Biochemist: A tyrosine sits among valines and leucines on a helical patch of our target, a phosphotransferase from Actinomycetes. We start with an 82-residue minibinder.

The target sequence, possibly a single domain, is: MVNAGAVFRHGALVERPAPRTARALHAHLLALREHGFDAAPRPVRLTADGREQLTFIPGDVALPPFPRWVMTETALRSVGSLLRRLHDASAAIAVDACVEWPRSLADPAGGTMLCHNDVCVENVVFRDGRAAALIDFDLAAPGRAVWDVAMTARYWVPMLDPASAAALHPAGLDAPRRLRILADGYGLTPQQRAELPDVMEQATASCRVFVADLVADGDPVYTQVLSERGGWQRWDRIQGWLVAHHDLFTAALLN

The starting binder is: MFFEFFLFLQSEQGIEILEEALEKARKDPESGIKFLEEVQNESGFFPPFIVKLIIKLLKENPNITPEEVYREVYKKFFKFFR

Folding the sequences together gives this model.
């Protein structure tokens, strides 16, 4: 479920609506710090009115249209490395199976590690042109590390056909090369690299289902927003492009 | 139309309009609403559902900034449709 409430900064703190899993997420964020990962918000409290307070993380956060400084190859490699640091710490933390983790963008295969699931451009805080921290863990759920990498690739390569990418991204982004850079920054194993093109197709399909659910269940304006962005025909084009480039991505990752 | 509105909000002109609307609404919410409706009538860029969201945000945080407004507009309506 997308968090609809407003995010406010109160000096060194951020106050926002608490996700339903906030208690488990706060415990996880503290455990990440105990395992050497402090590049995420520190939880401060859950308030009686259903909001949470976490530390504010200083730095630069880009919104669309994305400027070149956030889309450099150095920036991309650093996103991969930051995600690897998160996963190394997260893998050491037992995930509470009794928690009803969000299913919206969760890995359908499940897993034993809590994935972020939403490492989009606006959820990475930058300092000096490098990824410094991750924010907004509201969609976190158990899954495979390769799922989180696939979700990240969707946003950062990006895994969009050229017409779709051009709307919000700088010109000249070489998708196979950028996928390799992300994979190298993360340090994916050969097995994970072999899996990644299929997992990216699965992740894209899951995001399409998520959007369809928003349109079906949400505000009627979402139908209009979808139409203005090119409708389901645009999603067909994105998915077709991804399938058509599957072997090119495999070659980029493994050669 | 709606995605163009989000891009407009990030422009210098869009931010200036937002700052004026928020300043008026802090003094008198109905004044802020009227201002945005007038801008919408002239430009088509402030549809009623956006005006409702802006007023709701101002009520929740009277010191909200234009940047916080367009971040909330993006998060509410555009993030998953990009």
């Amino acid at each position: 479920m997308v968090n609809a409430g407003a995010v406010f900064r109160h000096g060194a703190l951020v106050e926002r609506p608490a996700p339903r899993t906030a208690r488990a997420l706060h415990a996880h964020l503290l455990a990440l710090r105990e395992h050497g990962f402090d590049a995420a918000p520190r939880p401060v409290r859950l308030t009686a009115d259903g909001r949470e307070q976490l530390t504010f993380i200083p730095g630069d956060v880009a919104l669309p249209p994305f400027p070149r400084w956030v889309m450099t190859e150095t920036a991309l490699r650093s996103v991969g490395s930051l995600l690897r640091r998160l996963h190394d710490a997260s893998a050491a933390i037992a995930v509470d199976a009794c928690v009803e983790w969000p299913r919206s963008l969760a890995d359908p295969a499940g897993g034993t590690m809590l994935c972020h699931n939403d490492v989009c451009v606006e959820n990475v805080v930058f300092r000096d042109g490098r990824a410094a921290a991750l924010i907004d863990f509201d969609l976190a759920a158990p899954g495979r590390a390769v799922w989180d990498v696939a979700m990240t690739a969707r946003y950062w390569v990006p895994m969009l056909d050229p017409a779709s990418a051009a709307a919000l991204h700088p010109a000249g982004l070489d998708a196979p090369r950028r996928l390799r850079i992300l994979a190298d920054g993360y340090g994916l194993t050969p097995q994970q690299r072999a899996e990644l093109p299929d997992v990216m197709e699965q992740a894209t399909a899951s995001c399409r289902v998520f959007v369809a659910d928003l349109v079906a269940d949400g505000d009627p304006v979402y139908t209009q927003v979808l139409s203005e962005r090119g409708g389901w025909q645009r999603w067909d084009r994105i998915q077709g492009w991804l399938v058509a480039h599957h072997d090119l991505f495999t070659a980029a990752l493994l050669n | 139309m709606f995605f163009e509105f989000f891009l407009f909000l990030q422009s210098e002109q869009g931010i200036e309009i937002l700052e004026e609307a928020l300043e008026k609404a802090r003094k008198d919410p109905e004044s802020g609403i009227k201002f945005l409706e007038e801008v919408q009538n002239e430009s088509g860029f402030f549809p009623p559902f956006i005006v409702k969201l802006i007023i709701k945000l101002l009520k929740e945080n009277p010191n909200i900034t234009p940047e916080e407004v367009y971040r909330e507009v993006y998060k509410k309506f555009f993030k998953f449709f990009r």

Structural biologist: Every structure and outcome we discuss is a model's prediction, not a measurement. Each mutant is compared with the parent, the best design so far.

Biochemist: The first mutant combines F80K and F81L. Would it bind better or worse?

Structural biologist: In binder helix 5, F80 touches target V2, L139, F210 and L214, while F81 nestles among target V211, L214, V215, Y222, V225 and L226. Predicted binding drops. The lysine keeps only F210 and L214, and the leucine only V211, Y222 and V225. Poorer filling of this hydrophobic patch is the likely cause, though the two effects can't be separated.

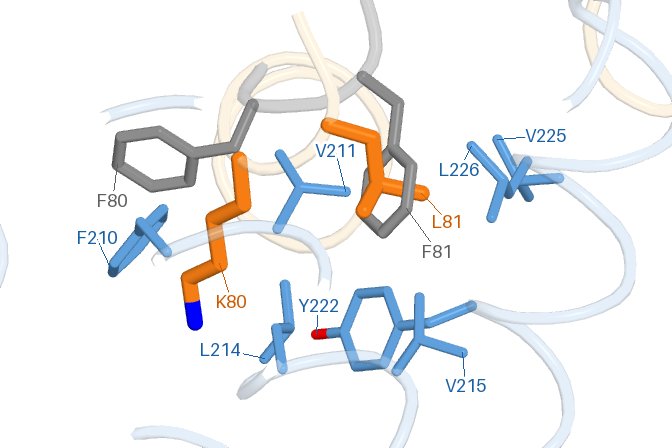
F80K and F81L near target F210, L214 and Y222, with old side chains gray, new ones orange and target residues blue. Here and below, any dashes link polar atoms that lie close in one sampled model; only those that persist from model to model count as bonds in the text.

Biochemist: The binder's terminal R82 forms a salt bridge with target E122 and touches Y155 and L168. How does R82Q change affinity?

Structural biologist: Predicted affinity holds steady. Glutamine loses the salt bridge and Y155, but keeps L168 and a backbone hydrogen bond to target R234. A new hydrogen bond to target R229 may compensate.

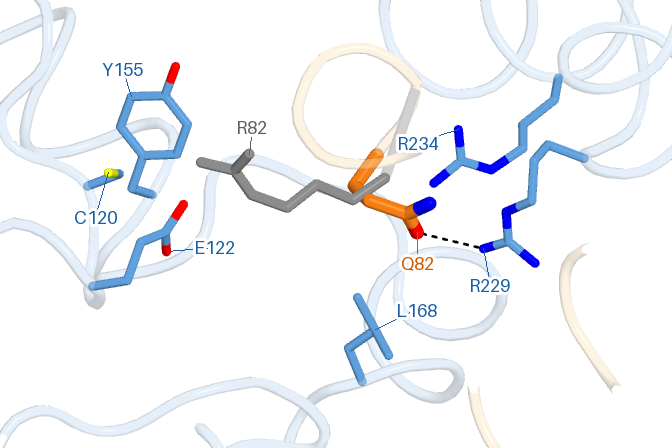
R82Q beside target E122, Y155, L168 and R229.

Biochemist: F3, in binder helix 1, rests on target L168. Is F3L likely to reinforce the interaction?

Structural biologist: No, the model leaves it as is. Leucine only grazes target A167 and L168, which suggests the original ring contributes little.

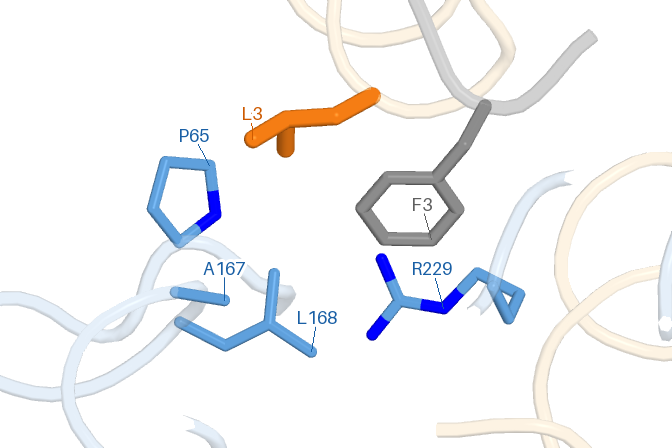
F3L near target A167 and L168.

Biochemist: L57, in binder helix 4, just brushes target A6. Does L57Y compromise recognition?

Structural biologist: No, recognition is predicted to be unaffected. Tyrosine settles against A6, but an alanine probably offers too little surface to reward a larger side chain.

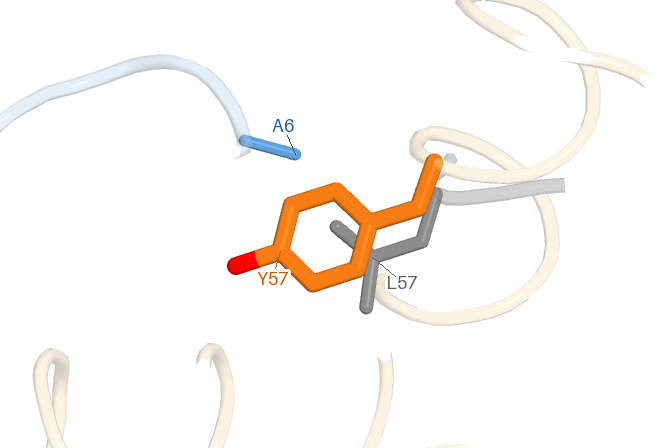
L57Y next to target A6.

Biochemist: K79, in binder helix 5, makes a salt bridge with target D118. How does K79H stack up against the parent?

Structural biologist: Behind it in predicted binding. Histidine hydrogen-bonds to target D118 and E122 and contacts C120 and Y155. It is mostly uncharged, however, so these additions probably fail to replace lysine's attraction to an acidic site.

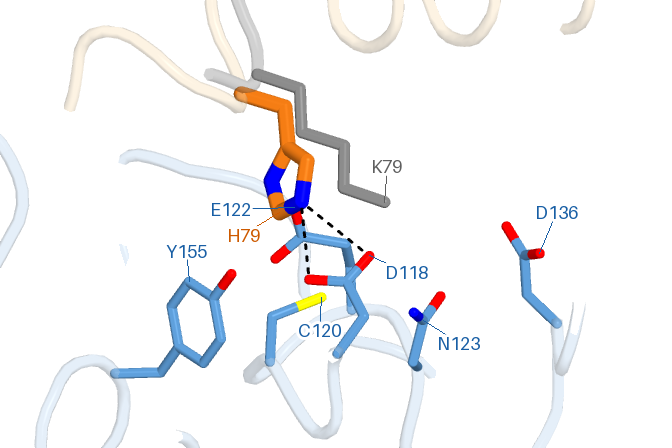
K79H among target D118, C120, E122 and Y155.

Biochemist: F49, in binder helix 4, leans on target V221. Would F49W bind better or worse?

Structural biologist: Neither; predicted binding is about the same. Tryptophan meets the same valine, and its larger ring finds no new partner.

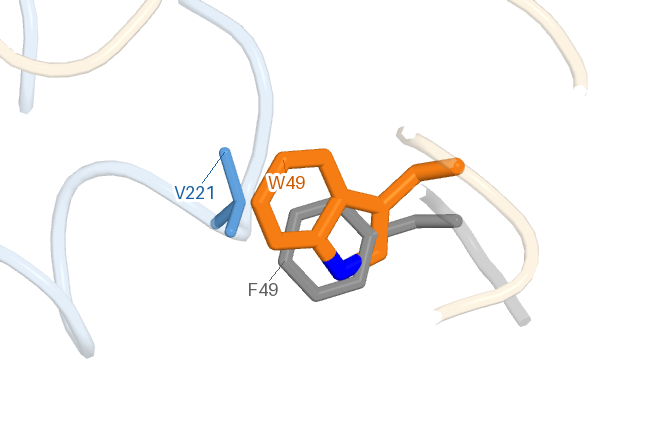
F49W against target V221.

Biochemist: On that binder helix, E60 lies against target F8. What happens to affinity with E60D?

Structural biologist: Computed affinity is essentially unchanged. The shorter aspartate has no lasting contact with the target, so touching F8 appears dispensable.

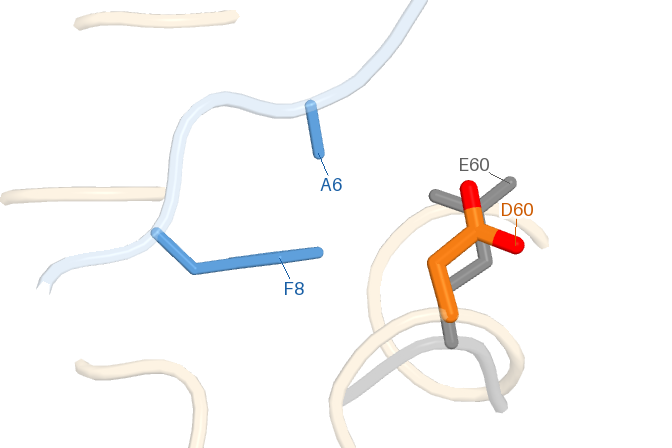
E60D with target A6 and F8.

Biochemist: Would M1Q together with F77E strengthen the interaction?

Structural biologist: The binder's first residue makes a backbone hydrogen bond to target E228, and F77, in helix 5, covers target V221. The interaction is predicted to be severely undermined, and the binder can no longer be placed reliably. A charge against valine is a plausible cause, since glutamine could still make a backbone bond, but neither mutation is examined alone.

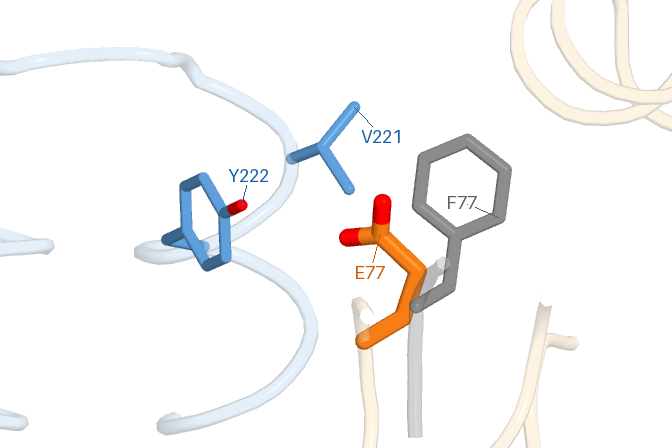
F77E near target V221 and Y222.

Biochemist: Binder F81 fills the pocket around target Y222, and its backbone bonds to target R229. Does F81M compromise recognition?

Structural biologist: Yes, modelled recognition suffers. Methionine retains target V211, L214, Y222 and V225 but loses V215, L226 and the R229 bond. Being hydrophobic seems insufficient here: a slim, flexible chain probably fills the space less well than a broad ring.

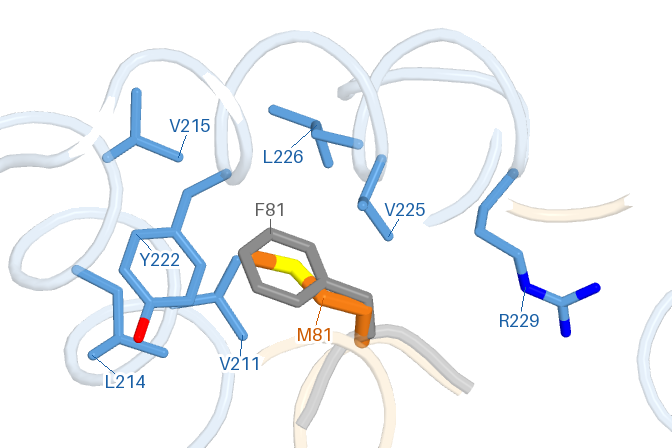
F81M among target V211, V215, Y222 and L226.

Biochemist: In binder helix 4, F49 touches target V221 and K52 has no stable target partner. How does F49A with K52E compare with the parent?

Structural biologist: Roughly level in predicted binding. Alanine still reaches V221, and the glutamate stays unengaged. With tryptophan also tolerated, size seems unimportant at position 49.

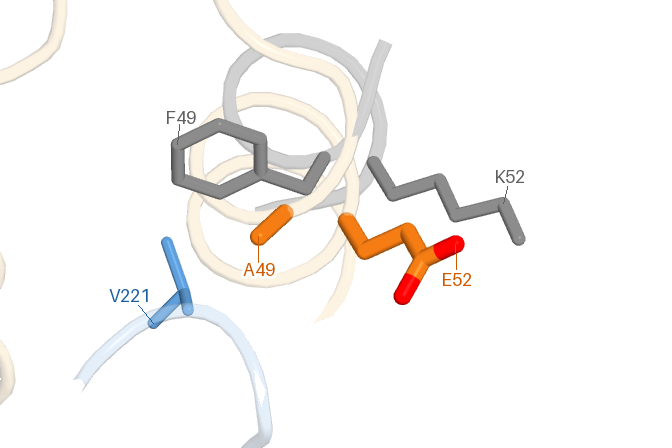
F49A and K52E with target V221.

Biochemist: Back to binder F3, on target L168. If I order F3V, should I expect better or worse binding?

Structural biologist: Expect about the same. Valine skims target A167 and L168, while binder F2 trades target V221, Q224 and V225 for R229. This end of the binder seems able to rearrange at little cost.

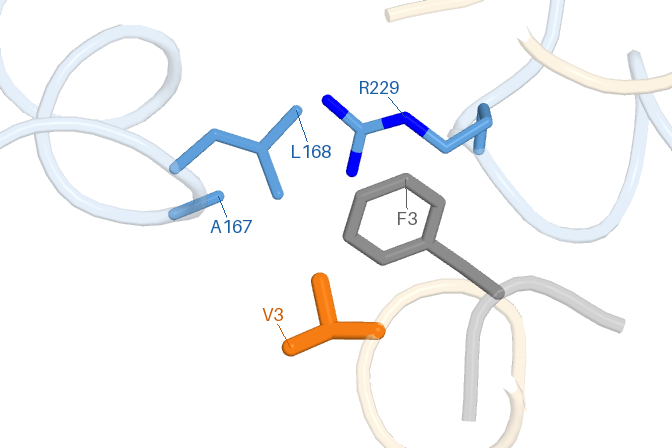
F3V near target A167, L168 and R229, with the old binder laid onto the new pose.

Biochemist: What does F81N do to affinity?

Structural biologist: It replaces the binder ring surrounded by target Y222 and the neighboring valines and leucines. Predicted affinity falls sharply, and no trustworthy bound arrangement emerges. Asparagine is small and polar, so burying it would probably leave a gap and strip water from its amide without supplying good hydrogen-bond partners.

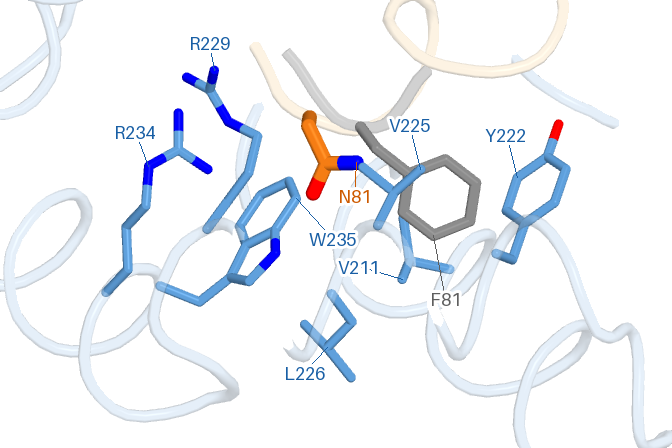
F81N with target V211, Y222, V225 and L226.

Biochemist: Binder F3 and R82 both touch target L168, and the arginine also engages target E122 and Y155. Is F3W with R82A likely to reinforce the interaction?

Structural biologist: Yes, it is predicted to, and this mutant becomes the parent. Tryptophan spans target L168 and R229, with a backbone hydrogen bond to E228. Alanine gives up E122 and Y155 but keeps L168 and the backbone bond to target R234. Binder K75 also gains a salt bridge with target D136. The wider ring may help, but neither mutation can be credited alone.

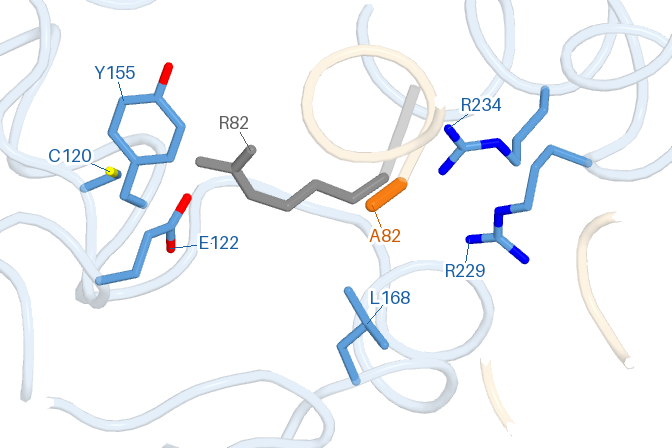
R82A beside target E122, Y155, L168 and R234.

Biochemist: In this parent, Y70 of helix 5 lies on target L63 and hydrogen-bonds to the P64 backbone. Does Y70H compromise recognition?

Structural biologist: No, predicted recognition improves, and Y70H is carried forward. Histidine hardly reaches L63, while binder W3 takes over from F6 against target P64. A smaller residue may let the binder settle differently, but the contacts don't clearly explain the gain.

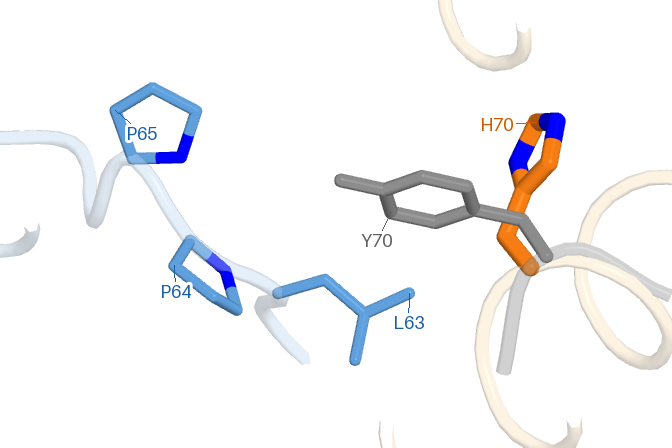
Y70H alongside target L63, P64 and P65.

Biochemist: Q10, in binder helix 1, hydrogen-bonds to the backbone of target P64. Where does Q10E stand against the new parent?

Structural biologist: Behind it on computed binding. Glutamate only brushes target L63, P64 and P65. Proline's backbone can accept a hydrogen bond but cannot donate one, so replacing glutamine's donor amide with a carboxylate probably explains the loss.

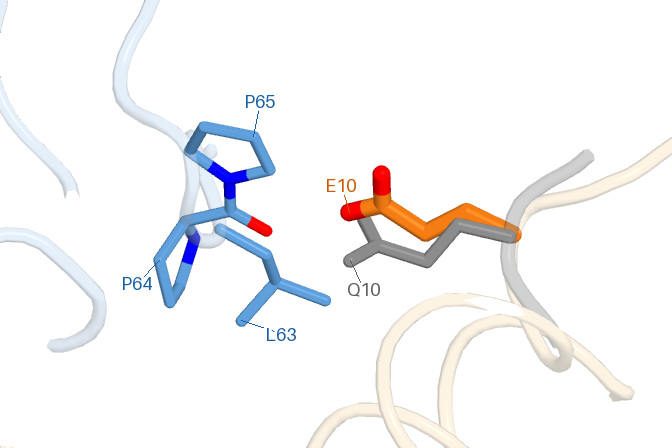
Q10E by target L63, P64 and P65.

Biochemist: K75, in binder helix 5, pairs with target D136 but also lies near target R16. Would K75L bind better or worse?

Structural biologist: Better; predicted binding improves, and K75L joins the parent. Leucine makes only glancing contact with target E122. Relieving the repulsion between lysine and arginine may be worth more than the salt bridge it costs.

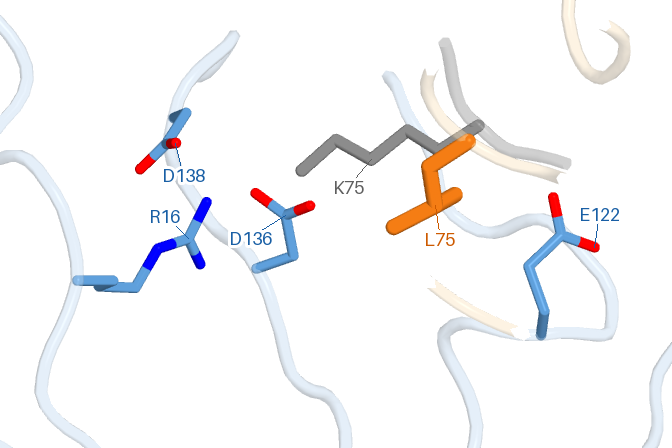
K75L with target R16, E122 and D136.

Biochemist: Binder F80 now rests on target F210 and L214. How does affinity respond to F80P?

Structural biologist: Predicted affinity falls steeply. Proline keeps only L214. It lacks both the aromatic surface and the backbone NH that helices use, so it may also distort the turn carrying binder F81.

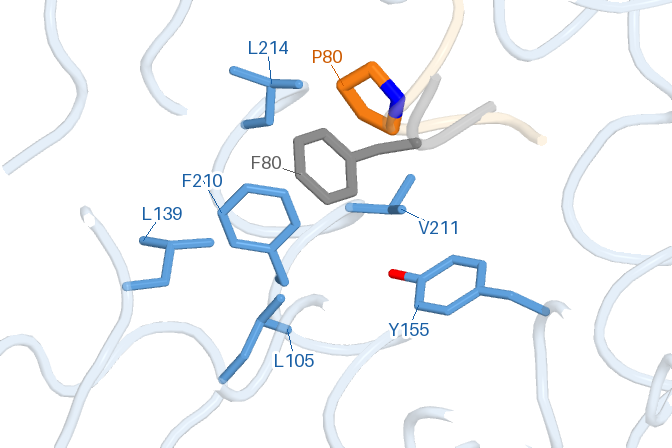
F80P near target F210, V211 and L214.

Biochemist: Would R71Q with K79E reinforce the interaction?

Structural biologist: Both sit in binder helix 5. R71 hydrogen-bonds to target N123 and the E122 backbone, while K79 pairs with target D118 and touches C120. The interaction is predicted to be badly undermined, with no dependable placement of the binder. Glutamate facing D118 is probably repelled, which fits K79H, though losing the arginine may contribute too.

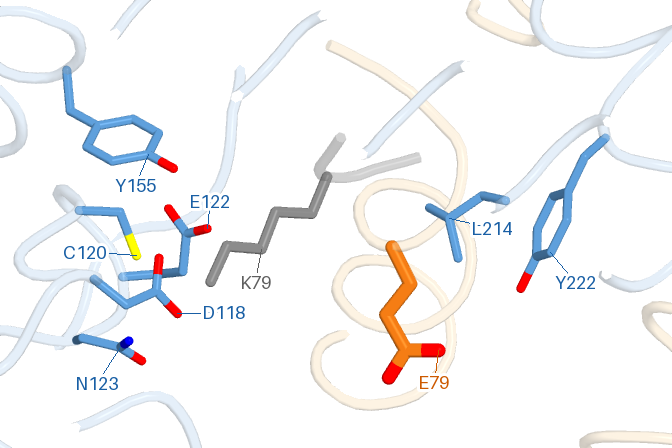
K79E near target D118, C120 and E122, with the mutant laid onto the earlier design's pose.

Biochemist: Which design comes out best overall?

Structural biologist: The one carrying F3W, Y70H, K75L and R82A. It is predicted to bind far better than the starting design, and its interface is modelled with confidence.

Its sequence is: MFWEFFLFLQSEQGIEILEEALEKARKDPESGIKFLEEVQNESGFFPPFIVKLIIKLLKENPNITPEEVHREVYLKFFKFFA

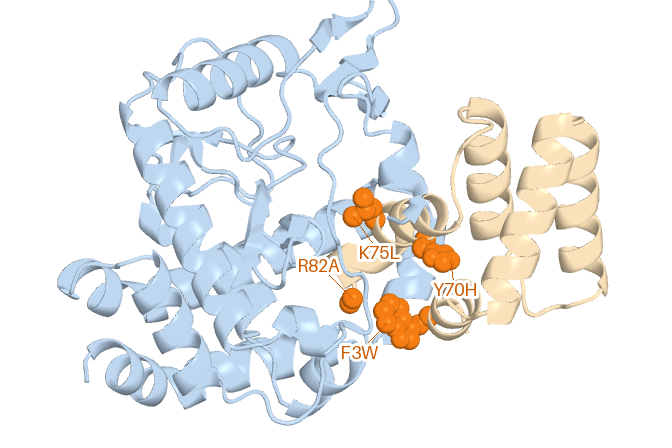
The whole final complex, with the target pale blue, the binder pale orange and side chains that differ from the start as orange spheres.

Biochemist: So what does this target want from a binder?

Structural biologist: The predictions favor an aromatic anchor at the end of binder helix 5, with F81 in the pocket around target Y222 and F80 on target F210 and L214. They also favor a positive charge at binder position 79, facing target D118, and a hydrogen-bond donor at position 10, facing the backbone of target P64. Binder F77 and R71 look worth keeping, although each changes only as part of a pair.

Around that core, the predictions prefer a binder with histidine over tyrosine at 70, leucine over lysine at 75, and tryptophan at 3 together with alanine at 82. Binder positions 49, 52, 57 and 60 tolerate the changes tried. The things to avoid are slimmer or polar residues at 81, proline at 80, loss of the positive charge at 79, and glutamate at 10 or, probably, at 77.